The target is a protein acetyllysine N-acetyltransferase from Bacillota.

Target sequence: MIDNLVKEIKKAKSIVFFTGAGVSTESGIPDFRSTKGLYLSKYDGYTPEVIISHSFFYHNPDVFYRFYHDKIVHPEAKPNDFHYGITKFKDMNYDVSVVTQNIDDLHNIAGNGKVYELHGSISRNNCIKCHKFFNLDYIIAKRGKTVRCDECNSLVKPDVVLYEEQLDQVIIEQSIQAIIDADVLIVAGTSLSVYPAASFIDFYTKNCLCILNKTSTPRDSKADYVFYDSCSVVLNKIIEKLERNDE

Starting nanobody, numbered sequentially along the chain: QVQLQESGGGLVQAGGSLRLSCTTSGFTFKYYISSWFRQAPGEEREFVGAINWNTGSTDYADSVKGRFTISRDNAKNTFYLQMNSLKTEDTAVYYCAKLSLGARSPKIEEKYYWGQGTQVTVSS

The two are predicted to dock like this:
């Protein structure tokens, strides 16, 4: 199985990585959907799903920002071997794009190239009234407080797509077009059980759909290659085989 | 402004055939998953089938596999539901829908743009 995948990758010019929370767990960022007891373990009496919504942000910003600082922003997180593995594909002269549900900015920090952030990023923040830009360091400096603009004192909103909000249509178009054009599509660290992720990969029609996830997904039977293991371990095995065959 | 309009519903005898059409307008995004749903009196709206506009790939509910076929005509901005070997159980209001790829919602039904529905009645 893996040797046939490596053979197909050697023929490819473009590779798209479609990533979810599972690629960042080795960086210390937990996957909320895999956390046992999440439904029974509320934060200030609310579920995480309720807190991460448009209406909640505007009506309960104090609770939102306590949760955001406690559970969403991980200042110590660094790219792991999966993120750096993507950069190795760039170094091998592949046309690499990343379509990610993650907001942690780790693909960009690792230098992964073209990164399409479906849900935005914790790295970008703007005042809701005057639109002044604030970086992540400003958010981190306000830990324990509701984050407000230093010029007009209005709320600062993260460039993170909350529930009840729309994804950026330009990002969606670029992501789907990258998937349509891809020679190889590698889906990593997502169960593909939540929209829109499952819908995006249905636009891939070529013969090298690869799924890297610790558990099965609803799309396993439609994939050309499936690996139930750590995303970084599998990706590094692929890279190792590509490097040996270049000799 | 996004609009979907069904047509082609009516009364048909069991074992017969009927073709529904859904004409769409106001969609500026070129990537779609288009779907048919139905709702019988007193029941919840149920999935019938879907087509990916770009690939032509289709998916169907088990209750209609082999009897119903979804197709599209890109030039007319229209997709179709061909219903064959109709049963009295197929009696329902049929809705066409398009999946909105831009909505972040925990409820999948909130991610669709809906038509107004067309009645299909299958008599014995």
């Amino acid at each position: 199985m893996i040797d046939n995948l490596v053979k197909e990758i050697k023929k490819a010019k473009s590779i798209v990585f479609f990533t979810g929370a599972g690629v960042s767990t080795e960086s210390g960022i937990p996957d909320f959907r895999s956390t046992k007891g999440l439904y029974l373990s509320k934060y200030d009496g609310y579920t995480p799903e309720v807190i991460i919504s448009h209406s909640f942000f505007y009506h309960n910003p104090d609770v939102f920002y306590r949760f955001y600082h406690d559970k969403i922003v991980h200042p110590e997180a660094k790219p792991n071997d999966f993120h750096y593995g993507i950069t190795k594909f760039k170094d091998m002269n592949y046309d690499v794009s990343v379509v990610t549900q993650n907001i942690d900015d780790l693909h960009n920090i690792a230098g992964n190239g073209k990164v399409y952030e479906l849900h935005g990023s914790i790295s970008r923040n703007n005042c809701i009234k005057c639109h002044k830009f604030f970086n992540l360091d400003y958010i981190i400096a306000k830990r324990g407080k509701t984050v407000r603009c230093d010029e007009c004192n209005s709320l600062v909103k993260p460039d993170v797509v909350l529930y009840e909000e729309q994804l950026d249509q330009v990002i969606i178009e670029q992501s789907i077009q990258a998937i349509i054009d891809a020679d190889v599509l590698i889906v990593a660290g997502t169960s593909l059980s939540v929209y829109p992720a499952a819908s995006f990969i249905d636009f891939y029609t070529k013969n090298c759909l690869c799924i890297l996830n610790k558990t099965s997904t609803p799309r396993d039977s439609k994939a050309d290659y499936v690996f139930y293991d750590s995303c970084s371990v599998v990706l590094n095995k692929i890279i190792e085989k590509l490097e040996r065959n270049d000799e | 402004q996004v609009q979907l309009q069904e047509s082609g519903g009516g009364l048909v005898q069991a074992g017969g055939s009927l073709r529904l059409s859904c004409t769409t307008s106001g969609f500026t995004f070129k990537y779609y998953i288009s779907s048919w749903f139905r709702q019988a009196p007193g029941e919840e709206r149920e999935f019938v089938g879907a087509i990916n506009w770009n690939t032509g790939s289709t998916d169907y509910a088990d209750s209609v596999k082999g009897r119903f076929t979804i197709s599209r005509d890109n030039a007319k901005n229209t997709f179709y539901l061909q219903m064959n070997s109709l049963k009295t159980e197929d009696t329902a209001v049929y809705y066409c829908a398009k999946l909105s790829l831009g909505a972040r919602s925990p409820k999948i039904e909130e991610k669709y743009y809906w038509g107004q529905g067309t009645q299909v009645t299958v008599s014995s």

All structures and effects on binding here are computed predictions, not measurements.

## Mutant 1: L99R and I108V

The binder's Leu99 and Ile108, in CDR3, both rest against target Tyr195. What happens with L99R and I108V?

The mutant comes out behind in the prediction, so the starting nanobody remains the working design. No reliable bound structure emerges. Adding a charge and shortening a nonpolar side chain may both weaken packing around the tyrosine.

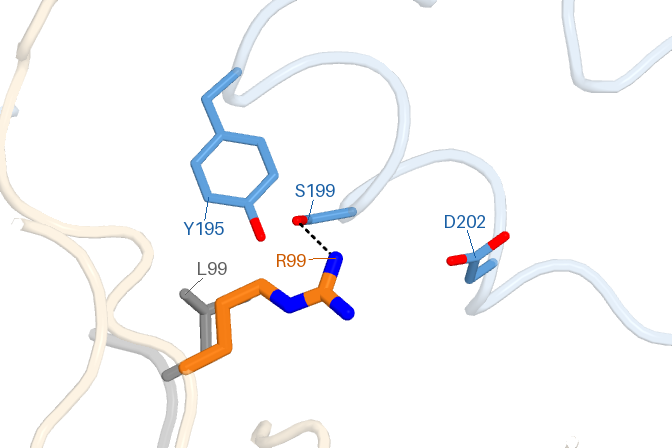
L99R beside target Tyr195, Ser199 and Asp202, with the old side chain gray, the new one orange and target residues blue. In every panel, a dashed line is a polar contact in that particular model; the text goes by what most predictions agree on, which may be fewer bonds.

## Mutant 2: K30S and R104M

In the binder, CDR1's Lys30 grazes target Gln177. CDR3's Arg104 lies against target His119, Val161 and Tyr163 and hydrogen-bonds to the backbone of Val161, Glu164 and Glu165. How do K30S and R104M fare?

By the model, binding is less likely. The mutant's placement is uncertain, but methionine lacks a side-chain hydrogen-bond donor for Val161, which may contribute.

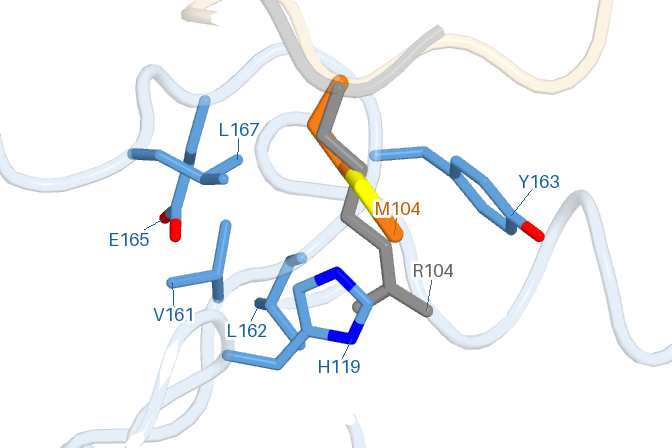
R104M among target His119, Val161, Leu162 and Tyr163.

## Mutant 3: F29S and I33F

Binder Phe29 covers target Gln169, Ile172, Glu173 and Ile176, while binder Ile33 meets target Phe203. What do F29S and I33F do in CDR1?

They put the mutant behind in the prediction, with no dependable pose. Serine probably leaves the target helix uncovered, though crowding at position 33 could also matter.

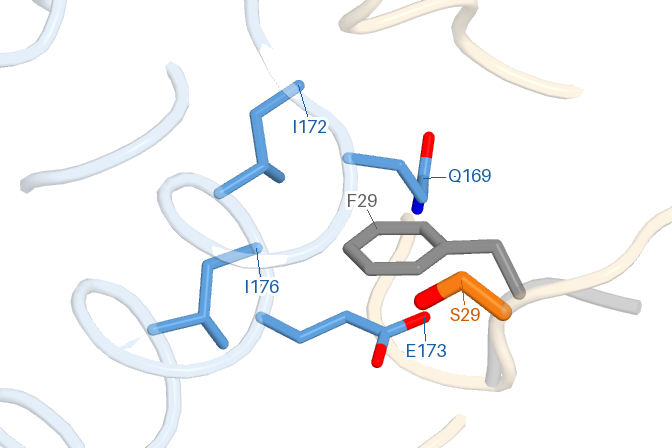
F29S facing target Gln169, Ile172, Glu173 and Ile176.

## Mutant 4: K30R and L99I

Binder Lys30 brushes target Gln177, and binder Leu99 leans on target Tyr195. How do the conservative edits K30R and L99I turn out?

This mutant is less likely to bind, by the model, and its contacts cannot be assigned. Isoleucine branches closer to the backbone than leucine and may fit poorly, but neither edit is tested alone.

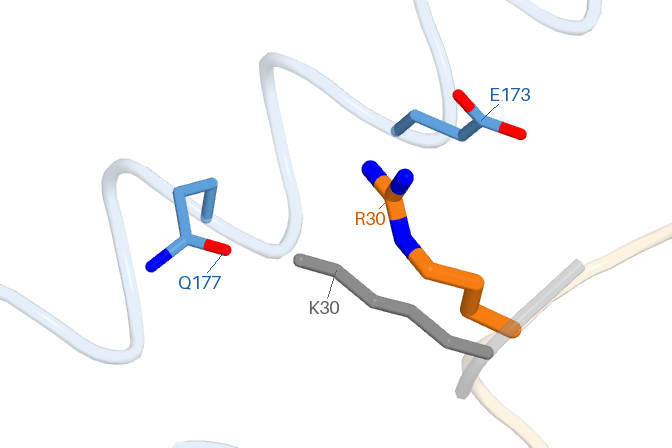
K30R near target Glu173 and Gln177.

## Mutant 5: Y31L and R104K

CDR1's Tyr31 touches target Glu173, Ile176, Ile180 and Phe203 and hydrogen-bonds to Gln177. Binder Arg104 holds the target loop around Val161. What follows from Y31L and R104K?

The pair comes out behind in the prediction, without a settled binding position. Leucine cannot supply tyrosine's ring or hydroxyl, and lysine has fewer hydrogen-bond donors than arginine, so either could be responsible.

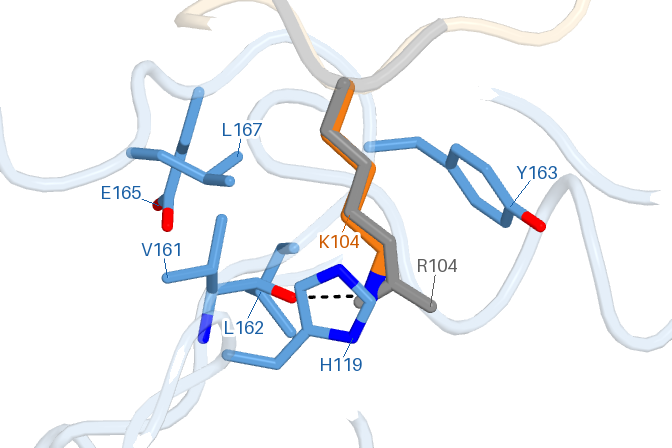
R104K beside target His119, Val161, Tyr163 and Glu165.

## Mutant 6: Y31I and S105V

Binder Tyr31 spans the target's Gln177 helix and Phe203, whereas CDR3's Ser105 only skims target Tyr163. Where do Y31I and S105V leave the mutant?

It falls behind in the prediction and has no trustworthy pose. Together with Y31L, this suggests that an aliphatic side chain cannot replace Tyr31, although both tests include a second edit.

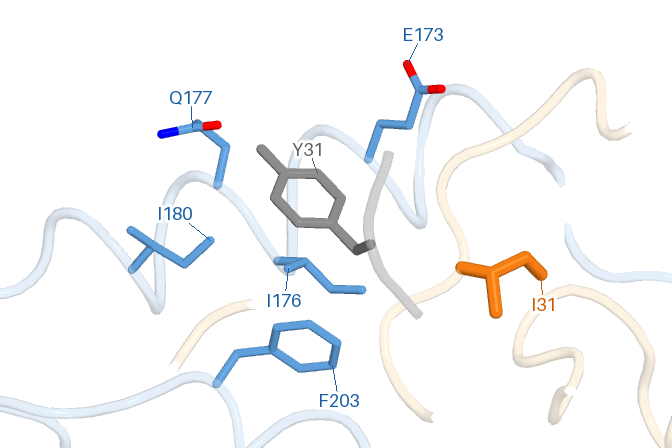
Y31I laid onto the working design's pose, with target Ile176, Gln177, Ile180 and Phe203.

## Mutant 7: Y32S and G102S

CDR1's Tyr32 has little contact with target Phe203, and CDR3's Gly102 forms a backbone hydrogen bond with target Leu167. What comes of Y32S and G102S?

The mutant comes out ahead in the prediction and becomes the working design. Both serines keep their predecessors' contacts. Elsewhere, binder Phe29 loses its packing with target Gln169 and Ile172, as does binder Ile108 with target Tyr195. These contacts do not explain the gain.

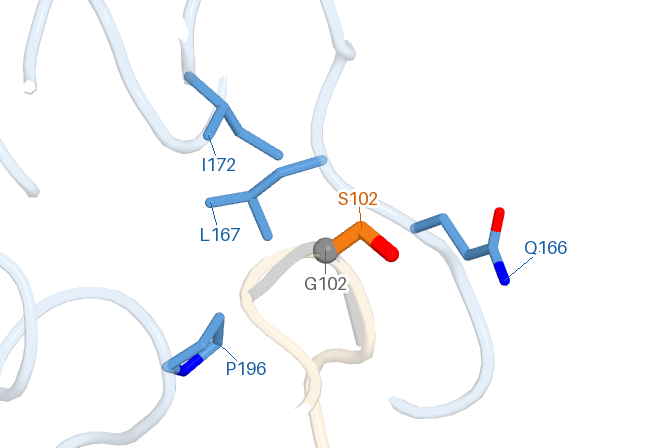
G102S near target Gln166, Leu167, Ile172 and Pro196.

## Mutant 8: K30F and L101Y

Binder Lys30 now hydrogen-bonds to target Gln177, and CDR3's Leu101 sits against target Phe200 and Phe203. How does the interface respond to K30F and L101Y?

Binding is far less likely, by the model, and no clear complex emerges. Phenylalanine's side chain cannot make the Gln177 bond, and tyrosine may be too bulky or polar beside the two target rings.

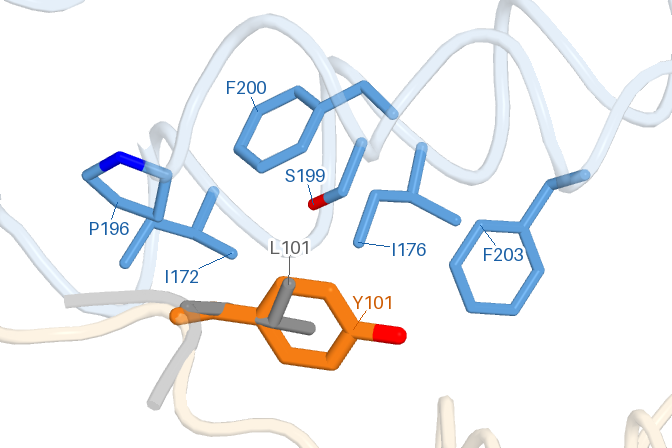
L101Y among target Ile172, Pro196, Phe200 and Phe203.

## Mutant 9: K30L and Y113Q

Binder Lys30 bonds to target Gln177, while CDR3's Tyr113 makes no lasting target contact. What is the effect of K30L with Y113Q?

The prediction puts this mutant behind. Leu30 only brushes target Gln177 and Phe203, and Gln113 finds no steady partner. The lost hydrogen bond is a plausible cause, though Tyr113 might also support its own loop.

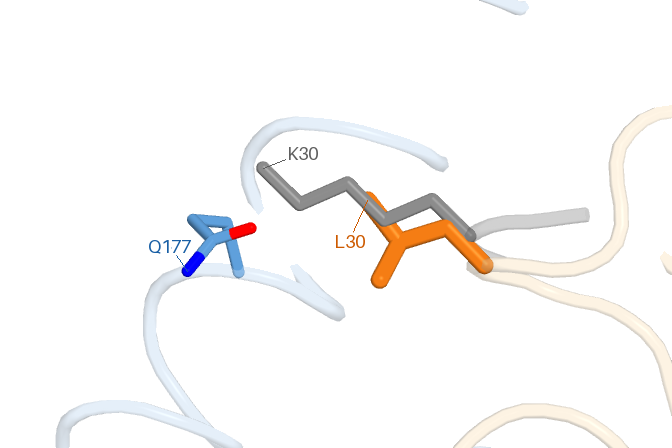
K30L beside target Gln177.

## Mutant 10: K30G and Y113Q

What if Y113Q, outside the steady contacts, is instead paired with K30G, removing the binder side chain that reaches target Gln177?

This mutant lands far behind in the prediction and cannot be placed reliably. It differs from mutant 9 only at position 30, so glycine fares worse than leucine here, perhaps because it loosens CDR1.

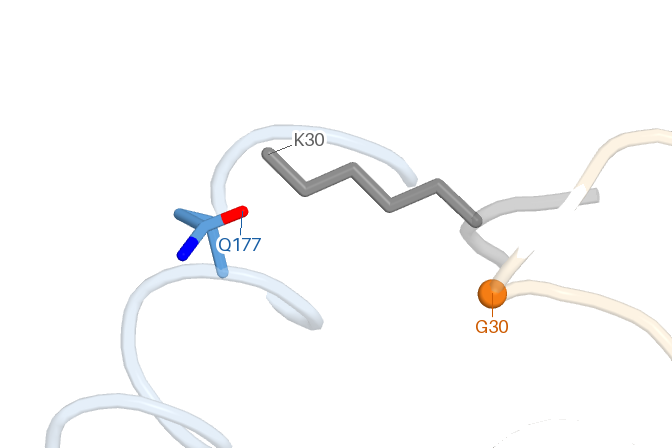
K30G next to target Gln177.

## Mutant 11: N52G and S100G

CDR2's Asn52 rests on target Phe203, and CDR3's Ser100 lightly touches target Pro196. How do N52G and S100G fare?

By the model, the mutant is much less likely to bind. Its pose is unresolved, but two glycines could cost packing against Phe203 and make both loops more flexible.

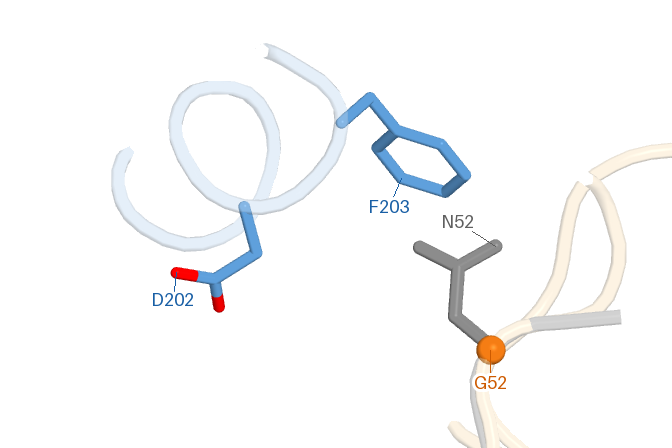
N52G laid onto the working design's pose, beside target Asp202 and Phe203.

## Mutant 12: N54Y and A103V

CDR2's Asn54 contacts target Phe203, while CDR3's Ala103 grazes target Glu165, Tyr195 and Pro196. What happens when N54Y and A103V enlarge both?

The mutant comes out behind in the prediction. Tyr54 keeps target Phe203 and adds Ile180, and Val103 meets target Glu164. These added contacts leave the result unexplained, showing that more packing need not improve a design.

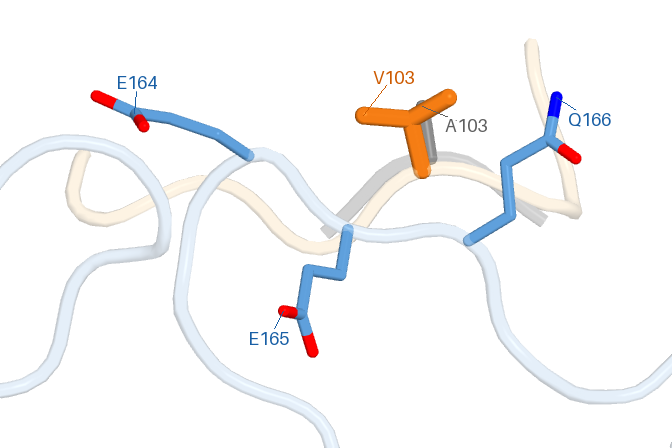
A103V alongside target Glu164, Glu165 and Gln166.

## Mutant 13: R104K and P106V

Binder Arg104 bonds to the target backbone at Val161, Glu164 and Glu165, and nearby Pro106 lies against target Glu49 and Tyr163. What do R104K and P106V change?

They make binding less likely, by the model. Lys104 keeps most contacts and adds target Val194, but loses the Glu164 bond. Val106 merely skims target Arg33 and Tyr163. Binder Ser105 gains a backbone bond to target Tyr195, which may not offset these losses or the removal of proline's rigidity.

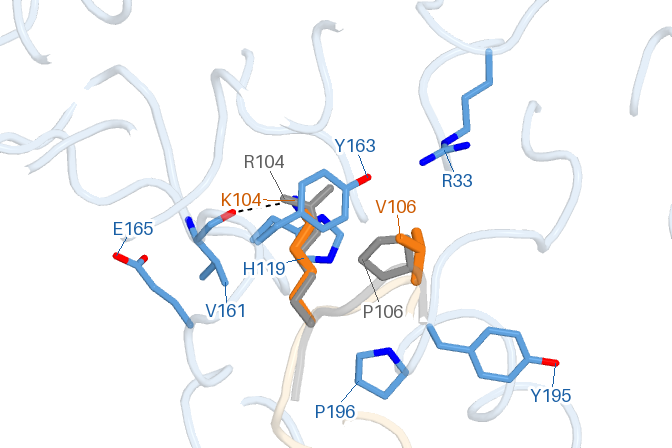
R104K and P106V with target Arg33, His119, Val161, Tyr163 and Tyr195.

## Mutant 14: N52D and K111Y

Binder Asn52 touches target Phe203, and CDR3's Lys111 lies along target Tyr195. How do N52D and K111Y turn out?

The mutant trails far behind in the prediction, with no convincing pose. Aspartate may be repelled by target Asp202, or a rigid ring at position 111 may fit poorly.

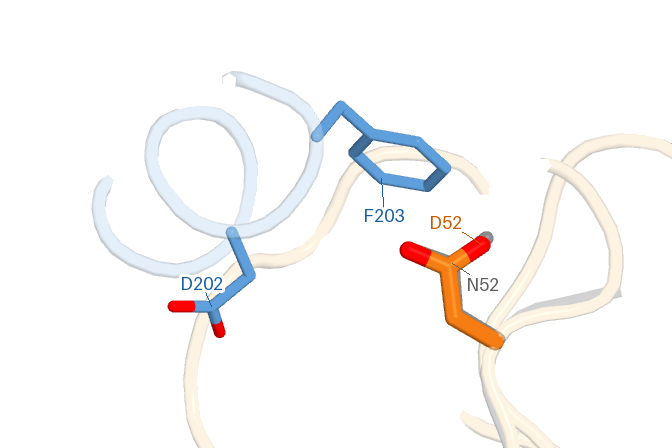
N52D laid onto the working design's pose, near target Asp202 and Phe203.

## Mutant 15: I33A and Y113M

Binder Ile33 presses against target Phe203, while binder Tyr113 has no consistent target partner. What results from I33A and Y113M?

The model finds binding much less likely and offers no firm placement. Alanine probably leaves a gap beside Phe203, although an indirect effect from position 113 remains possible.

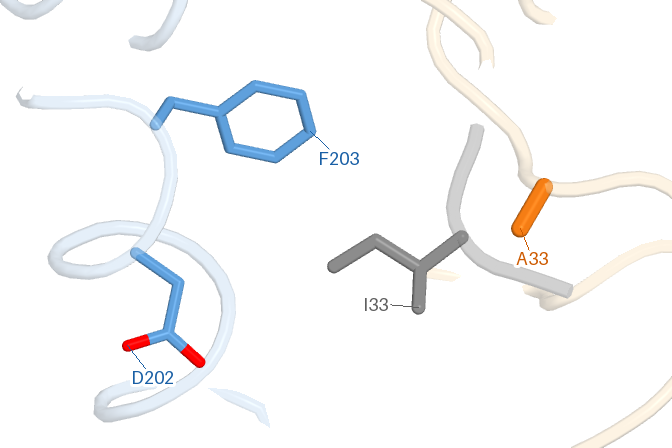
I33A facing target Asp202 and Phe203.

## Mutant 16: K30R and K111L

Two binder lysines meet the target: Lys30 hydrogen-bonds to its Gln177, and Lys111 rests on its Tyr195. Where do K30R and K111L leave the mutant?

It comes out far ahead in the prediction, and both edits join the working design. Arg30 and Leu111 keep those contacts. Binder Arg104 gains packing with target Leu167, while binder Leu101 loses it with target Phe203. Leucine may suit the tyrosine ring better than charged lysine does. K30R also appeared in mutant 4, which fell behind, but that background differed, so neither edit can take sole credit.

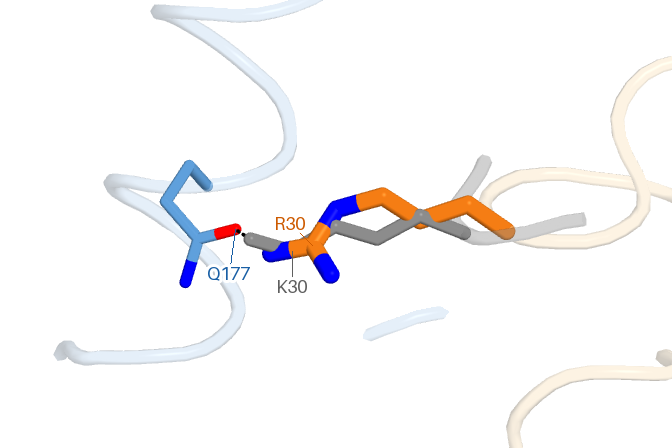
K30R beside target Gln177.

## Mutant 17: S102L and R104H

Binder Ser102 pairs with the backbone of target Leu167. Binder Arg104 contacts target His119, Val161, Tyr163 and Leu167, with backbone bonds to Glu164 and Glu165. What happens with S102L and R104H?

By the model, this mutant is more likely to bind, and it becomes the working design. Leu102 keeps the backbone bond and reaches target Gln169 and Ile172, while binder Phe29 regains both of those and Glu173. His104 retains arginine's packing, adds target Leu162 and bonds to Val161's backbone, keeping the Glu164 bond but losing the one to Glu165. Better coverage of the helix, a snug polar ring, or both could explain the gain.

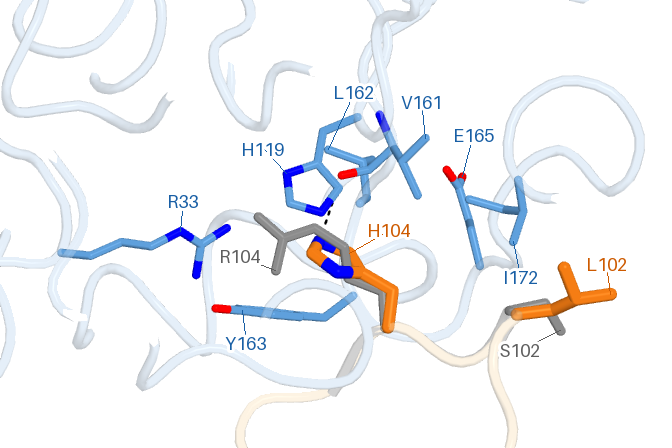
S102L and R104H with target His119, Val161, Leu162, Tyr163 and Ile172.

## What the target wants

The best design overall carries K30R, Y32S, G102L (by way of serine), R104H and K111L, and comes out far ahead of the start in the prediction.

Final sequence: QVQLQESGGGLVQAGGSLRLSCTTSGFTFRYSISSWFRQAPGEEREFVGAINWNTGSTDYADSVKGRFTISRDNAKNTFYLQMNSLKTEDTAVYYCAKLSLLAHSPKIEELYYWGQGTQVTVSS

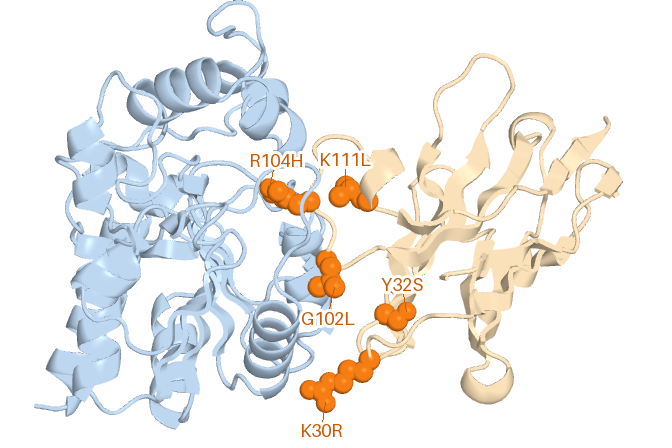
The whole final complex, with the target pale blue, the binder pale orange and side chains that differ from the start as orange spheres.

Along the target helix from Gln169 to Ile180, the predictions favor aromatic Phe29 and Tyr31 in the binder, with a long hydrogen-bond donor at position 30 for target Gln177. Around target Phe203, they favor keeping the binder's nonpolar Ile33 and neutral Asn52 and Asn54. Binder Asp59 adds a modelled salt bridge to target Lys222.

In CDR3, the favored design has leucines at 99, 101, 102 and 111, meeting target Pro196, Phe200, Ile172 and Tyr195 respectively. Backbone bonds from binder positions 102 and 104 hold the target loop, with histidine at 104 both packing and hydrogen-bonding, and Pro106 resting on target Tyr163.

The predictions argue against glycine at binder positions 30 or 52, small residues at 29 or 33, aliphatic ones at 31, an acid at 52, methionine or lysine at 104, and tyrosine at 101 or 111. Because every mutant pairs two edits, these preferences for single positions remain inferences.